# Mutations in an antibody Fv directed at the hemocytin F5/8 type C domain

Target, the F5/8 type C domain of Bombyx mori hemocytin: CTEPLGLIGELPLENIQVSSNSEEKDYLSINGNRGWKPLYNTPGWVMFDFTGPRNITGILTKGGNDGWVTSYKVLYTSDFETFNPVIDKDGKEKIFPANFDGIVSVTNEFHPPIRARYLKVLPQKWNKNIELRIEPIGC

Starting Fv: VH: QVQLVQSGAEVKKPGASVKVSCKAFGYTFTDSVIHWVRQAPGQGLEWVGWINPKDGNSRYAQKFQGRVTMTRDTSISTAYMELSRLRSDDTAVYYCARIDLDQPYFISSWGQGTMVTVSS VL: DIQMTQSPSSVSASVGDRVTIACQASQYIEKYVNWYQQRPGKAPQLLIYKASTLESGVPSRFSGSGSGTDFTLTINSLQPEDFATYYCQQSYTELLTFGGGTKLEIK

Folding the sequences together gives this model.
Amino acid sequence: CTEPLGLIGELPLENIQVSSNSEEKDYLSINGNRGWKPLYNTPGWVMFDFTGPRNITGILTKGGNDGWVTSYKVLYTSDFETFNPVIDKDGKEKIFPANFDGIVSVTNEFHPPIRARYLKVLPQKWNKNIELRIEPIGC
Amino acid sequence: QVQLVQSGAEVKKPGASVKVSCKAFGYTFTDSVIHWVRQAPGQGLEWVGWINPKDGNSRYAQKFQGRVTMTRDTSISTAYMELSRLRSDDTAVYYCARIDLDQPYFISSWGQGTMVTVSS
Amino acid sequence: DIQMTQSPSSVSASVGDRVTIACQASQYIEKYVNWYQQRPGKAPQLLIYKASTLESGVPSRFSGSGSGTDFTLTINSLQPEDFATYYCQQSYTELLTFGGGTKLEIK
């Protein structure tokens, strides 16, 4: 259960929402040479609508030339009414360590996997600016 | 002291255009996004759009798409909003408003407003 | 676009009363709501940002709460200078939207 679910997995662009600079959301592709950059670093977020529930097992991220995300949090939902945070073992919202540079990919896995239609990823810390390439992983 | 100073009141006829200016003082002009918000007499606040002075990029509310143009001149720290094909329901006070890129939680400063009256 | 529905549209109250104003977002916006006060003939002024954080210099009788889609502004012990119109505003996206406003009138 490690298939690409985002742009590499051929999710249509209209199924991806971003906090700002929506005309540049194709730069979210892992295969590109730069990342998406929001107008404001706070808030910055990306949301994927998979059109139906998916088993989401992880997230792969890269940065870019003008910055990279160093940590993010994750929210998910299937009803678009209540968003649930991914929780650590202490019952607190989990903050995932992300990229150390603009080039090398980082993968974070969910244990257990998330089953949801919507996945929202919200950068919390960054170097220079938010610049993000991203691919959810699952089936 | 941060301050946004707008151009004076305008009276226009239907079909004309208006260009409102917003001069920034007390901060680095390119470190903030300028939003334009209008308020018709006795009505609420309505967002018109934004311009990022650093690169000149802008985004407009769908209602104004095709009729509004936002520009800036970084050499004089001034933002502009031009609204064309004016109608009587464009009568409003037009505010410029600033969101700091480093603390983009809220509008941190408002201009004093520019009254634009559209009447035949 | 995220729509902000604000209620009531007006309220009459006496000095010393507790007043609560509600604002509902059409989508989940975490805590990215701000509250502004606008006195007649003046530009709006920030009261509260990120749902519950008071701006510097704002009296402690003002408070905000809420998360997700439902938010409130509360004025404890209403004072004569609080006679104004109040707006909520979302800052979760670059396409800012405001509530319709609540005019607070003193009886």

The site consists mostly of target loops, including the polar stretch S19 to E24, a patch formed by L39, Y40, T42, P43 and W45, and the aromatic residues F80 and F83. Target strands contribute K73, L75, K120 and L122.

All structures, and all judgements of whether a mutation helps, harms or preserves binding, are computed rather than measured. Each trial is built on and compared with the template, the best design so far. Numbering is sequential along each chain and follows no antibody scheme.

## Trial 1

Heavy-chain H35Q replaces a hydrogen-bond partner of target Y40. Light-chain E94T alters a residue that packs against target S20 and hydrogen-bonds to the S19 and N21 backbone. Predicted affinity is far lower, and no reliable pose emerges. Either mutation may disrupt a polar contact that depends on precise geometry.

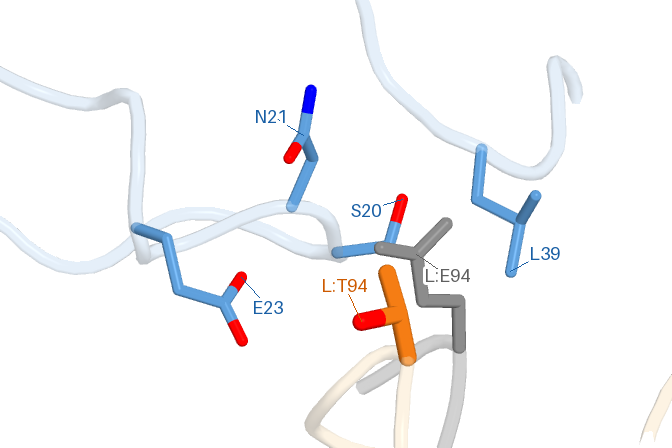
Light-chain E94T near target S20, N21, E23 and L39 (blue), with the old side chain gray, the new one orange and the old binder overlaid on the new pose. Throughout, dashed lines are the polar contacts of just the one model drawn; some don't hold up in repeat predictions, and the text doesn't count them.

## Trial 2

Heavy-chain R59D reverses a charge paired with target E23, and heavy-chain P104V replaces a proline resting on target Y40 and T42. The modelled interaction gets weaker. D59 finds no lasting partner and V104 only grazes T42, while heavy-chain Y105 rearranges its contacts. The lost salt bridge and looser packing are both plausible causes.

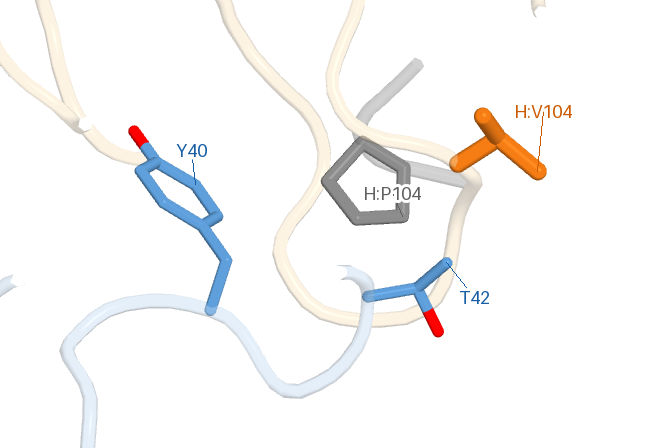
Heavy-chain P104V beside target Y40 and T42.

## Trial 3

Heavy-chain P104Y enlarges the residue against target Y40 and T42, while light-chain E30D shortens the acid paired with target K73. Predicted affinity falls sharply, and the Fv cannot be placed with confidence. Tyrosine may crowd or reshape the loop, or aspartate may fall short of the lysine.

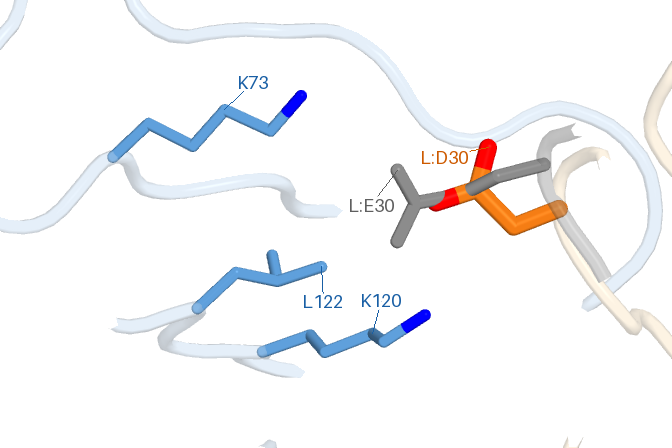
Light-chain E30D with target K73, K120 and L122.

## Trial 4

Heavy-chain D55K reverses the charge of a CDR-H2 residue with no consistent target contact. Predicted affinity is about the same, so the template stays. K55 forms a salt bridge with target E24, but the bridge from heavy-chain R59 to target E23 is among the contacts lost. Gains and losses may cancel.

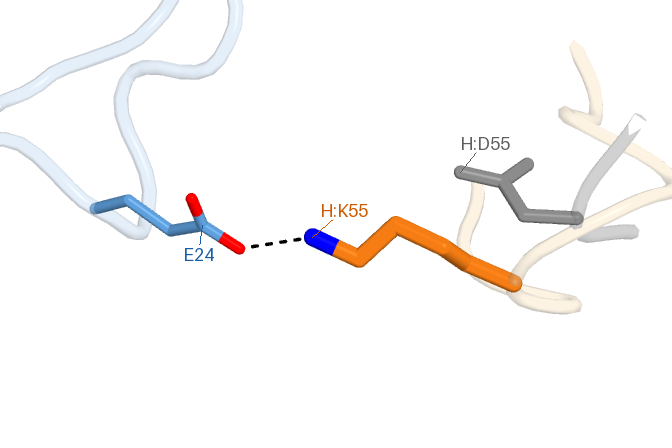
Heavy-chain D55K and target E24.

## Trial 5

Light-chain Y28V removes a ring lying against target L75 and F83, and light-chain E94N changes the acid beside target S19 to N21. The modelled interaction becomes much weaker. With no dependable pose, the cause could be reduced hydrophobic coverage, the missing carboxylate or both.

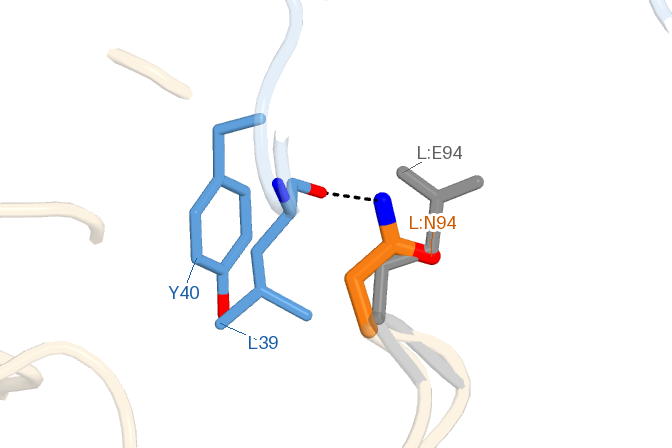
Light-chain E94N near target L39 and Y40, with the old binder superimposed on the new pose.

## Trial 6

Light-chain T93Y enlarges a CDR-L3 residue that only brushes target S19 and W45. The modelled interaction is essentially unchanged, and the mutation is not kept. Tyrosine packs against both residues, a gain perhaps offset by lost heavy-chain contacts, including the H35 hydrogen bond to target Y40.

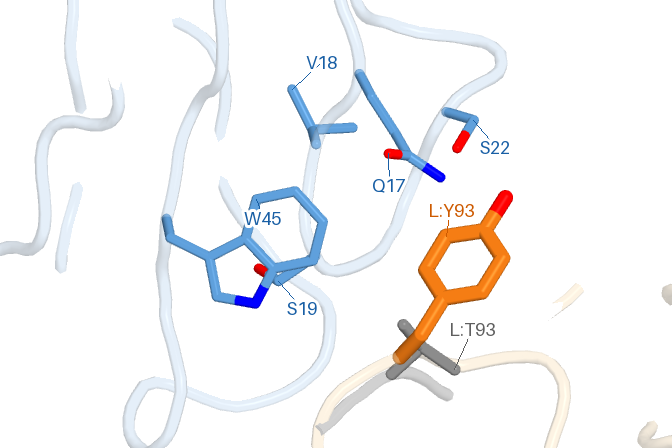
Light-chain T93Y among target Q17, V18, S19, S22 and W45.

## Trial 7

In CDR-H3, heavy-chain L101A trims a side chain touching target Y40, and heavy-chain I107F enlarges one with no regular target partner. Predicted affinity is much lower, and the pose is uncertain. Alanine may give up useful packing, or phenylalanine may disturb the loop from within the antibody.

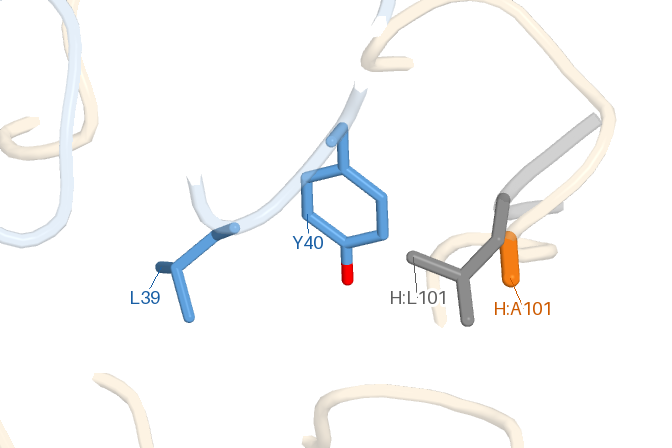
Heavy-chain L101A near target L39 and Y40.

## Trial 8

Heavy-chain L101A again trims the leucine on target Y40, now alongside heavy-chain D55N at a position without lasting contact. Predicted affinity holds roughly level, and the template is retained. Neither new residue engages the target consistently. The leucine appears dispensable here, which points to I107F, alone or in combination, as the problem in trial 7.

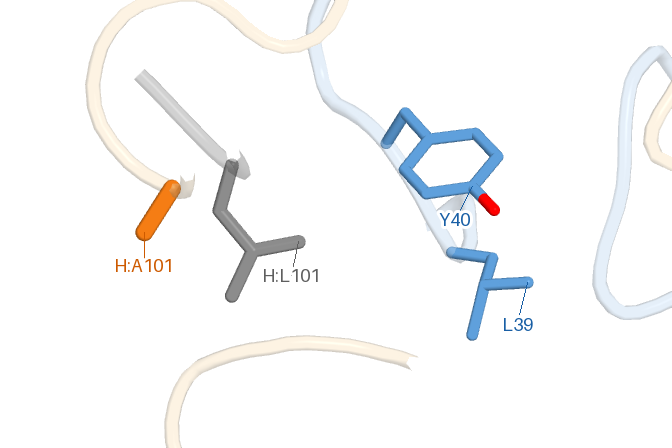
Heavy-chain L101A with target L39 and Y40.

## Trial 9

Heavy-chain D55K, at the same unengaged position, is combined with light-chain S91V, where serine skims target P43. The modelled interaction gets stronger, and both mutations enter the template. K55 pairs with target E24, although it also approaches the like-charged target R34, and V91 still only skims P43. Because D55K alone makes little difference, valine or the pairing seems responsible, for reasons the contacts do not reveal.

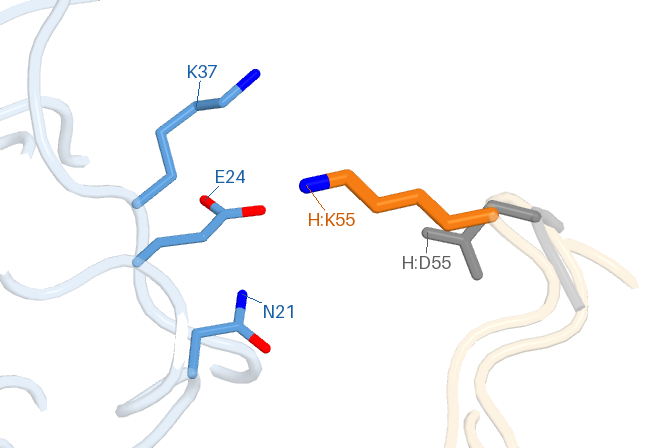
Heavy-chain D55K with target N21, E24 and K37.

## Trial 10

Heavy-chain I99F changes a residue packed against target Y40, and light-chain E94D shortens the acid along target S19 to N21. Predicted affinity is higher, and both are carried forward. Each new residue keeps its predecessor's contacts. An aromatic ring may fit Y40 better, or the shorter acid may lose less flexibility on binding, but their contributions cannot be separated.

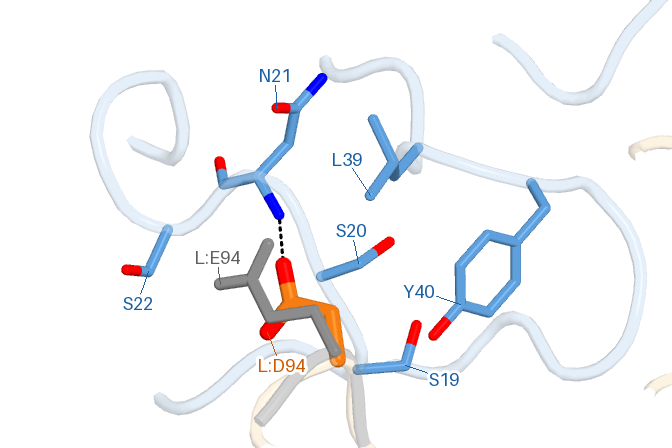
Light-chain E94D beside target S19 to S22, L39 and Y40.

## Trial 11

Light-chain Y32W enlarges a ring resting on target P43, while light-chain V91G removes a side chain in marginal contact with it. The modelled interaction weakens. W32 reaches target T42 and P43, and G91 remains marginal, but heavy-chain F99 loses its packing against target Y40. The added bulk or the vacated space may shift the neighbouring loops.

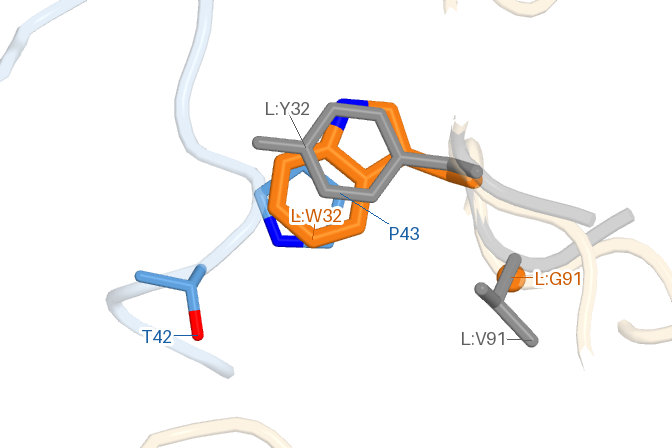
Light-chain Y32W and V91G around target T42 and P43.

## Trial 12

Heavy-chain R59S replaces an arginine now hydrogen-bonded to target S22, and light-chain D94G strips the side chain beside target S19 to N21. Predicted affinity drops steeply, leaving no trustworthy pose. Both mutations probably withdraw support from the same polar loop.

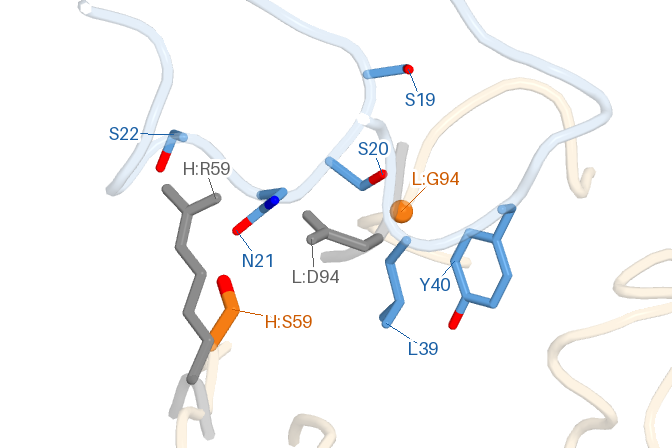
Light-chain D94G and heavy-chain R59S with target S19 to S22, L39 and Y40.

## Trial 13

Heavy-chain V33M lengthens a CDR-H1 residue that sits against target L39. Predicted affinity is lower. Despite its size, methionine hardly meets L39, and heavy-chain N52 also loses contact with that leucine. The space seems better suited to compact, branched valine.

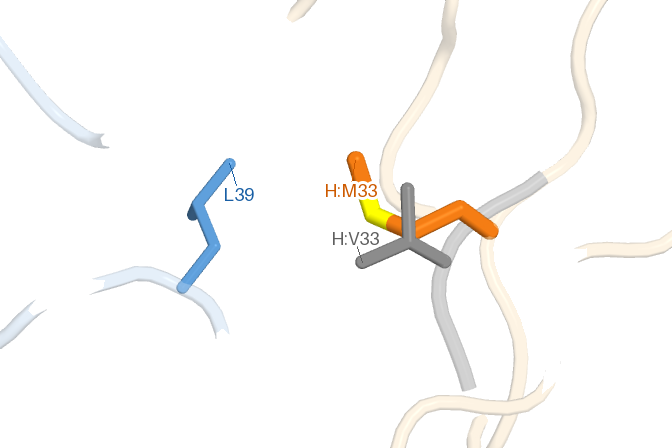
Heavy-chain V33M next to target L39.

## Trial 14

Light-chain Y32F removes the hydroxyl from the CDR-L1 ring on target P43. The modelled interaction strengthens, and this design becomes the template. F32 packs against target T42 as well as P43. Tryptophan also reaches both in trial 11, so the advantage may lie instead in a less polar ring that is easier to bury.

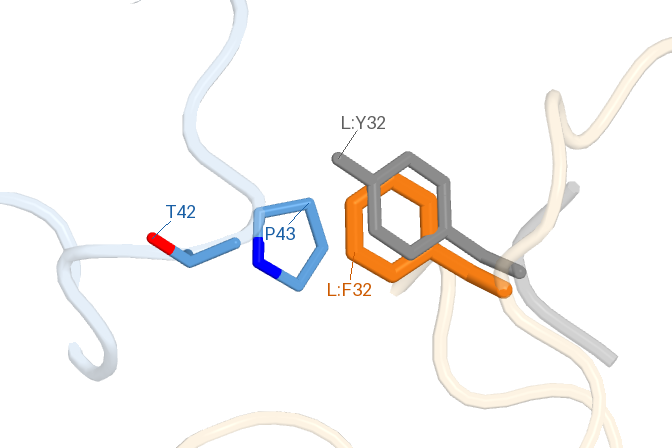
Light-chain Y32F against target T42 and P43.

## Trial 15

Heavy-chain Y105T replaces a ring touching target T42, and light-chain T93V changes a residue now packed against target W45. Predicted affinity is little altered, and neither is adopted. T105 contacts target Y40 and hydrogen-bonds to the T42 backbone, possibly compensating for the missing ring. V93, similar in shape to threonine, stays against W45.

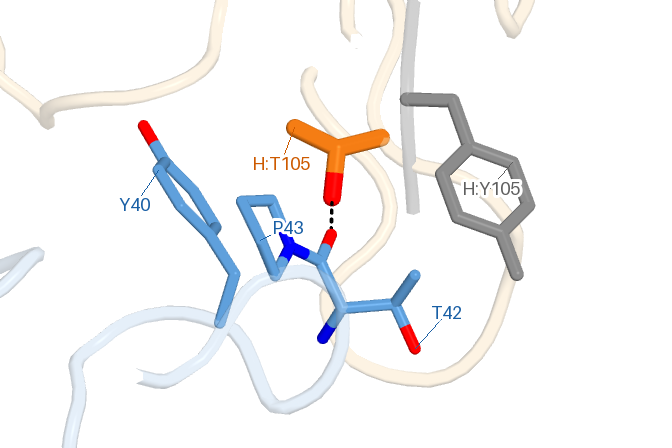
Heavy-chain Y105T with target Y40, T42 and P43.

## Trial 16

Heavy-chain N52Y and F99H alter residues that lie against target L39 and Y40, respectively. The result is a weaker modelled interaction. Both contacts persist and H99 adds a hydrogen bond to Y40, but heavy-chain H35 loses its own. Salt bridges to target E24 and K73 also disappear, so the wider losses probably outweigh the new bond.

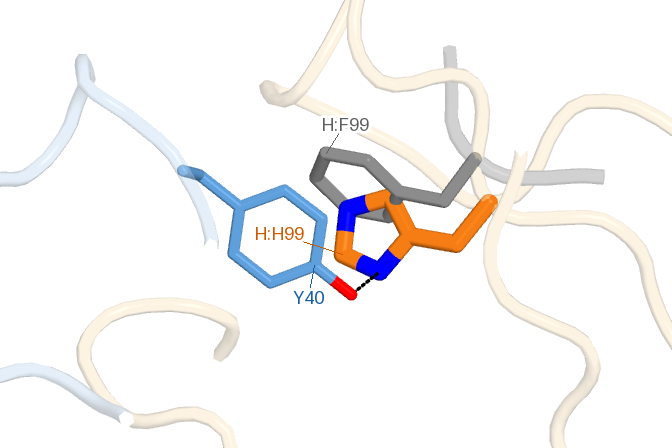
Heavy-chain F99H beside target Y40.

## Trial 17

Light-chain F32V shrinks the residue covering target T42 and P43, while light-chain D94Y puts a ring in place of the acid at target S19 to N21. Predicted affinity is far lower, with no convincing pose. Valine may leave a gap, and tyrosine may crowd the polar loop.

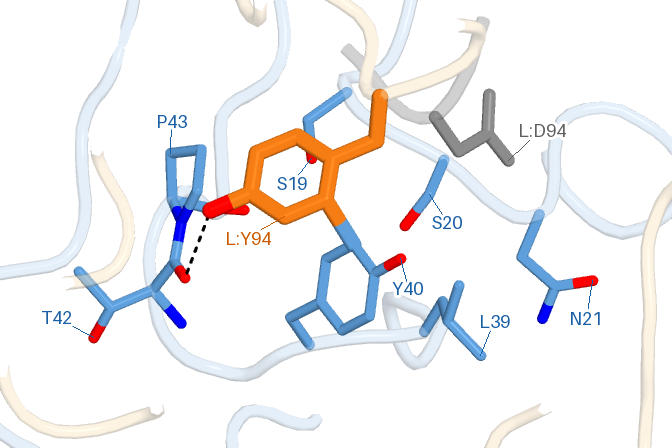
Light-chain D94Y near target S19 to N21, L39, Y40, T42 and P43.

## Trial 18

Heavy-chain N52Q extends the residue on target L39. Light-chain Y92M replaces a tyrosine that packs against target P43 and W45 and hydrogen-bonds to W45 and K120. The modelled interaction gets weaker. Q52 still meets L39, and M92 keeps the backbone hydrogen bond to W45 while touching W45 and K120. The lost P43 packing and K120 hydrogen bond may matter, as may the separation of heavy-chain V33 from L39.

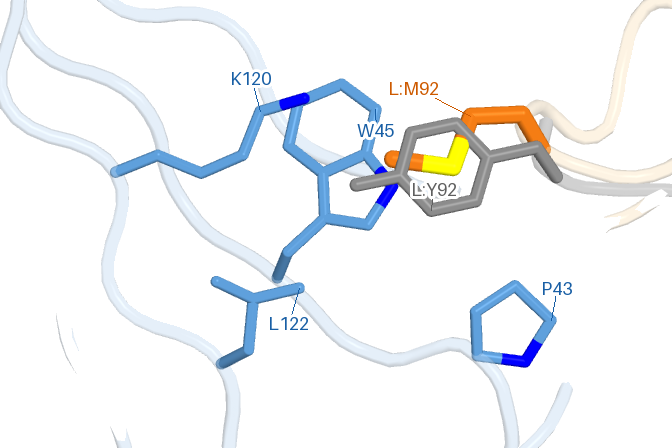
Light-chain Y92M among target P43, W45, K120 and L122.

## Trial 19

Light-chain F32Y restores a hydroxyl to the ring on target T42 and P43. Light-chain Y92F removes one from the residue contacting target P43, W45 and K120. Predicted affinity declines. Y32 keeps both contacts, while F92 packs against target P43, W45, K120 and L122 but lacks the K120 hydrogen bond. Reversing trial 14 could explain the decline, so the cost of Y92F itself is unclear.

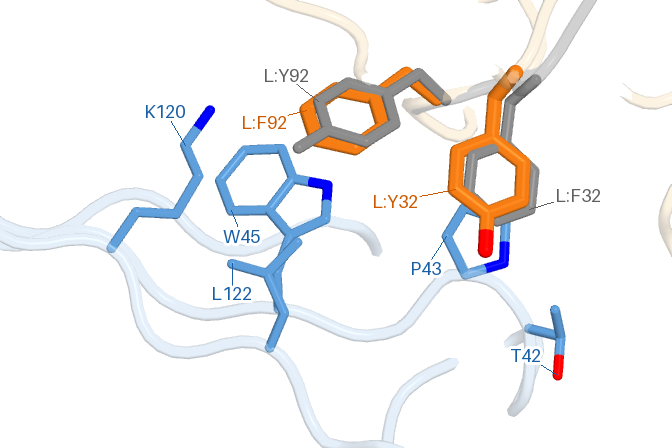
Light-chain Y92F and F32Y with target T42, P43, W45, K120 and L122.

## The final design and what the target favors

The best design is that of trial 14, carrying heavy-chain D55K and I99F with light-chain Y32F, S91V and E94D. Its predicted affinity is far higher than that of the starting Fv, and its interface is modelled with moderate confidence.

Final Fv: VH: QVQLVQSGAEVKKPGASVKVSCKAFGYTFTDSVIHWVRQAPGQGLEWVGWINPKKGNSRYAQKFQGRVTMTRDTSISTAYMELSRLRSDDTAVYYCARFDLDQPYFISSWGQGTMVTVSS VL: DIQMTQSPSSVSASVGDRVTIACQASQYIEKFVNWYQQRPGKAPQLLIYKASTLESGVPSRFSGSGSGTDFTLTINSLQPEDFATYYCQQVYTDLLTFGGGTKLEIK

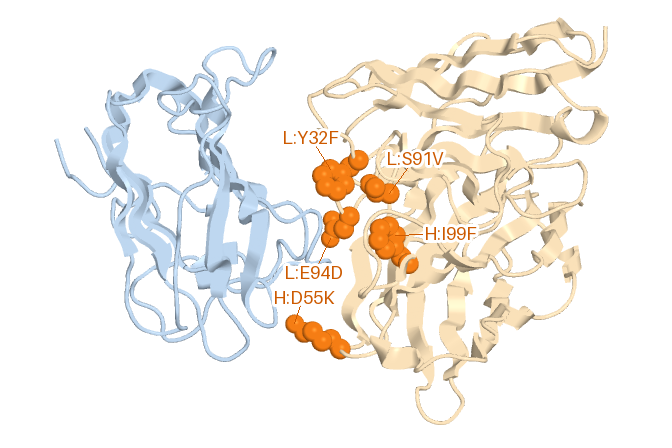
The final complex, with the target pale blue, the binder pale orange and side chains that differ from the start as orange spheres.

The predictions favor close packing around target L39 to W45. On the heavy chain, this means compact V33 beside W50 and N52 at target L39, with hydrogen-bonding H35 and hydrophobic F99 at target Y40. On the light chain, it means phenylalanine at 32 over target T42 and P43, valine at 91, and tyrosine at 92 against target W45 and K120.

Around this patch, the preferred model places a short acid at light-chain 94 against target S19 to N21, with heavy-chain R59 nearby. Heavy-chain K55 and light-chain E30 pair with target E24 and K73, and light-chain Y28 covers target L75 and F83. Light-chain 93 and heavy-chain 101 and 105 appear more tolerant.

The predictions argue against methionine at heavy-chain 33 and, on evidence from paired mutations only, against replacing heavy-chain R59 or P104 or changing the ring size at light-chain 32. Above all, they favor keeping the acid at light-chain 94: every variant lacking it has far lower predicted affinity, although each also carries a second mutation.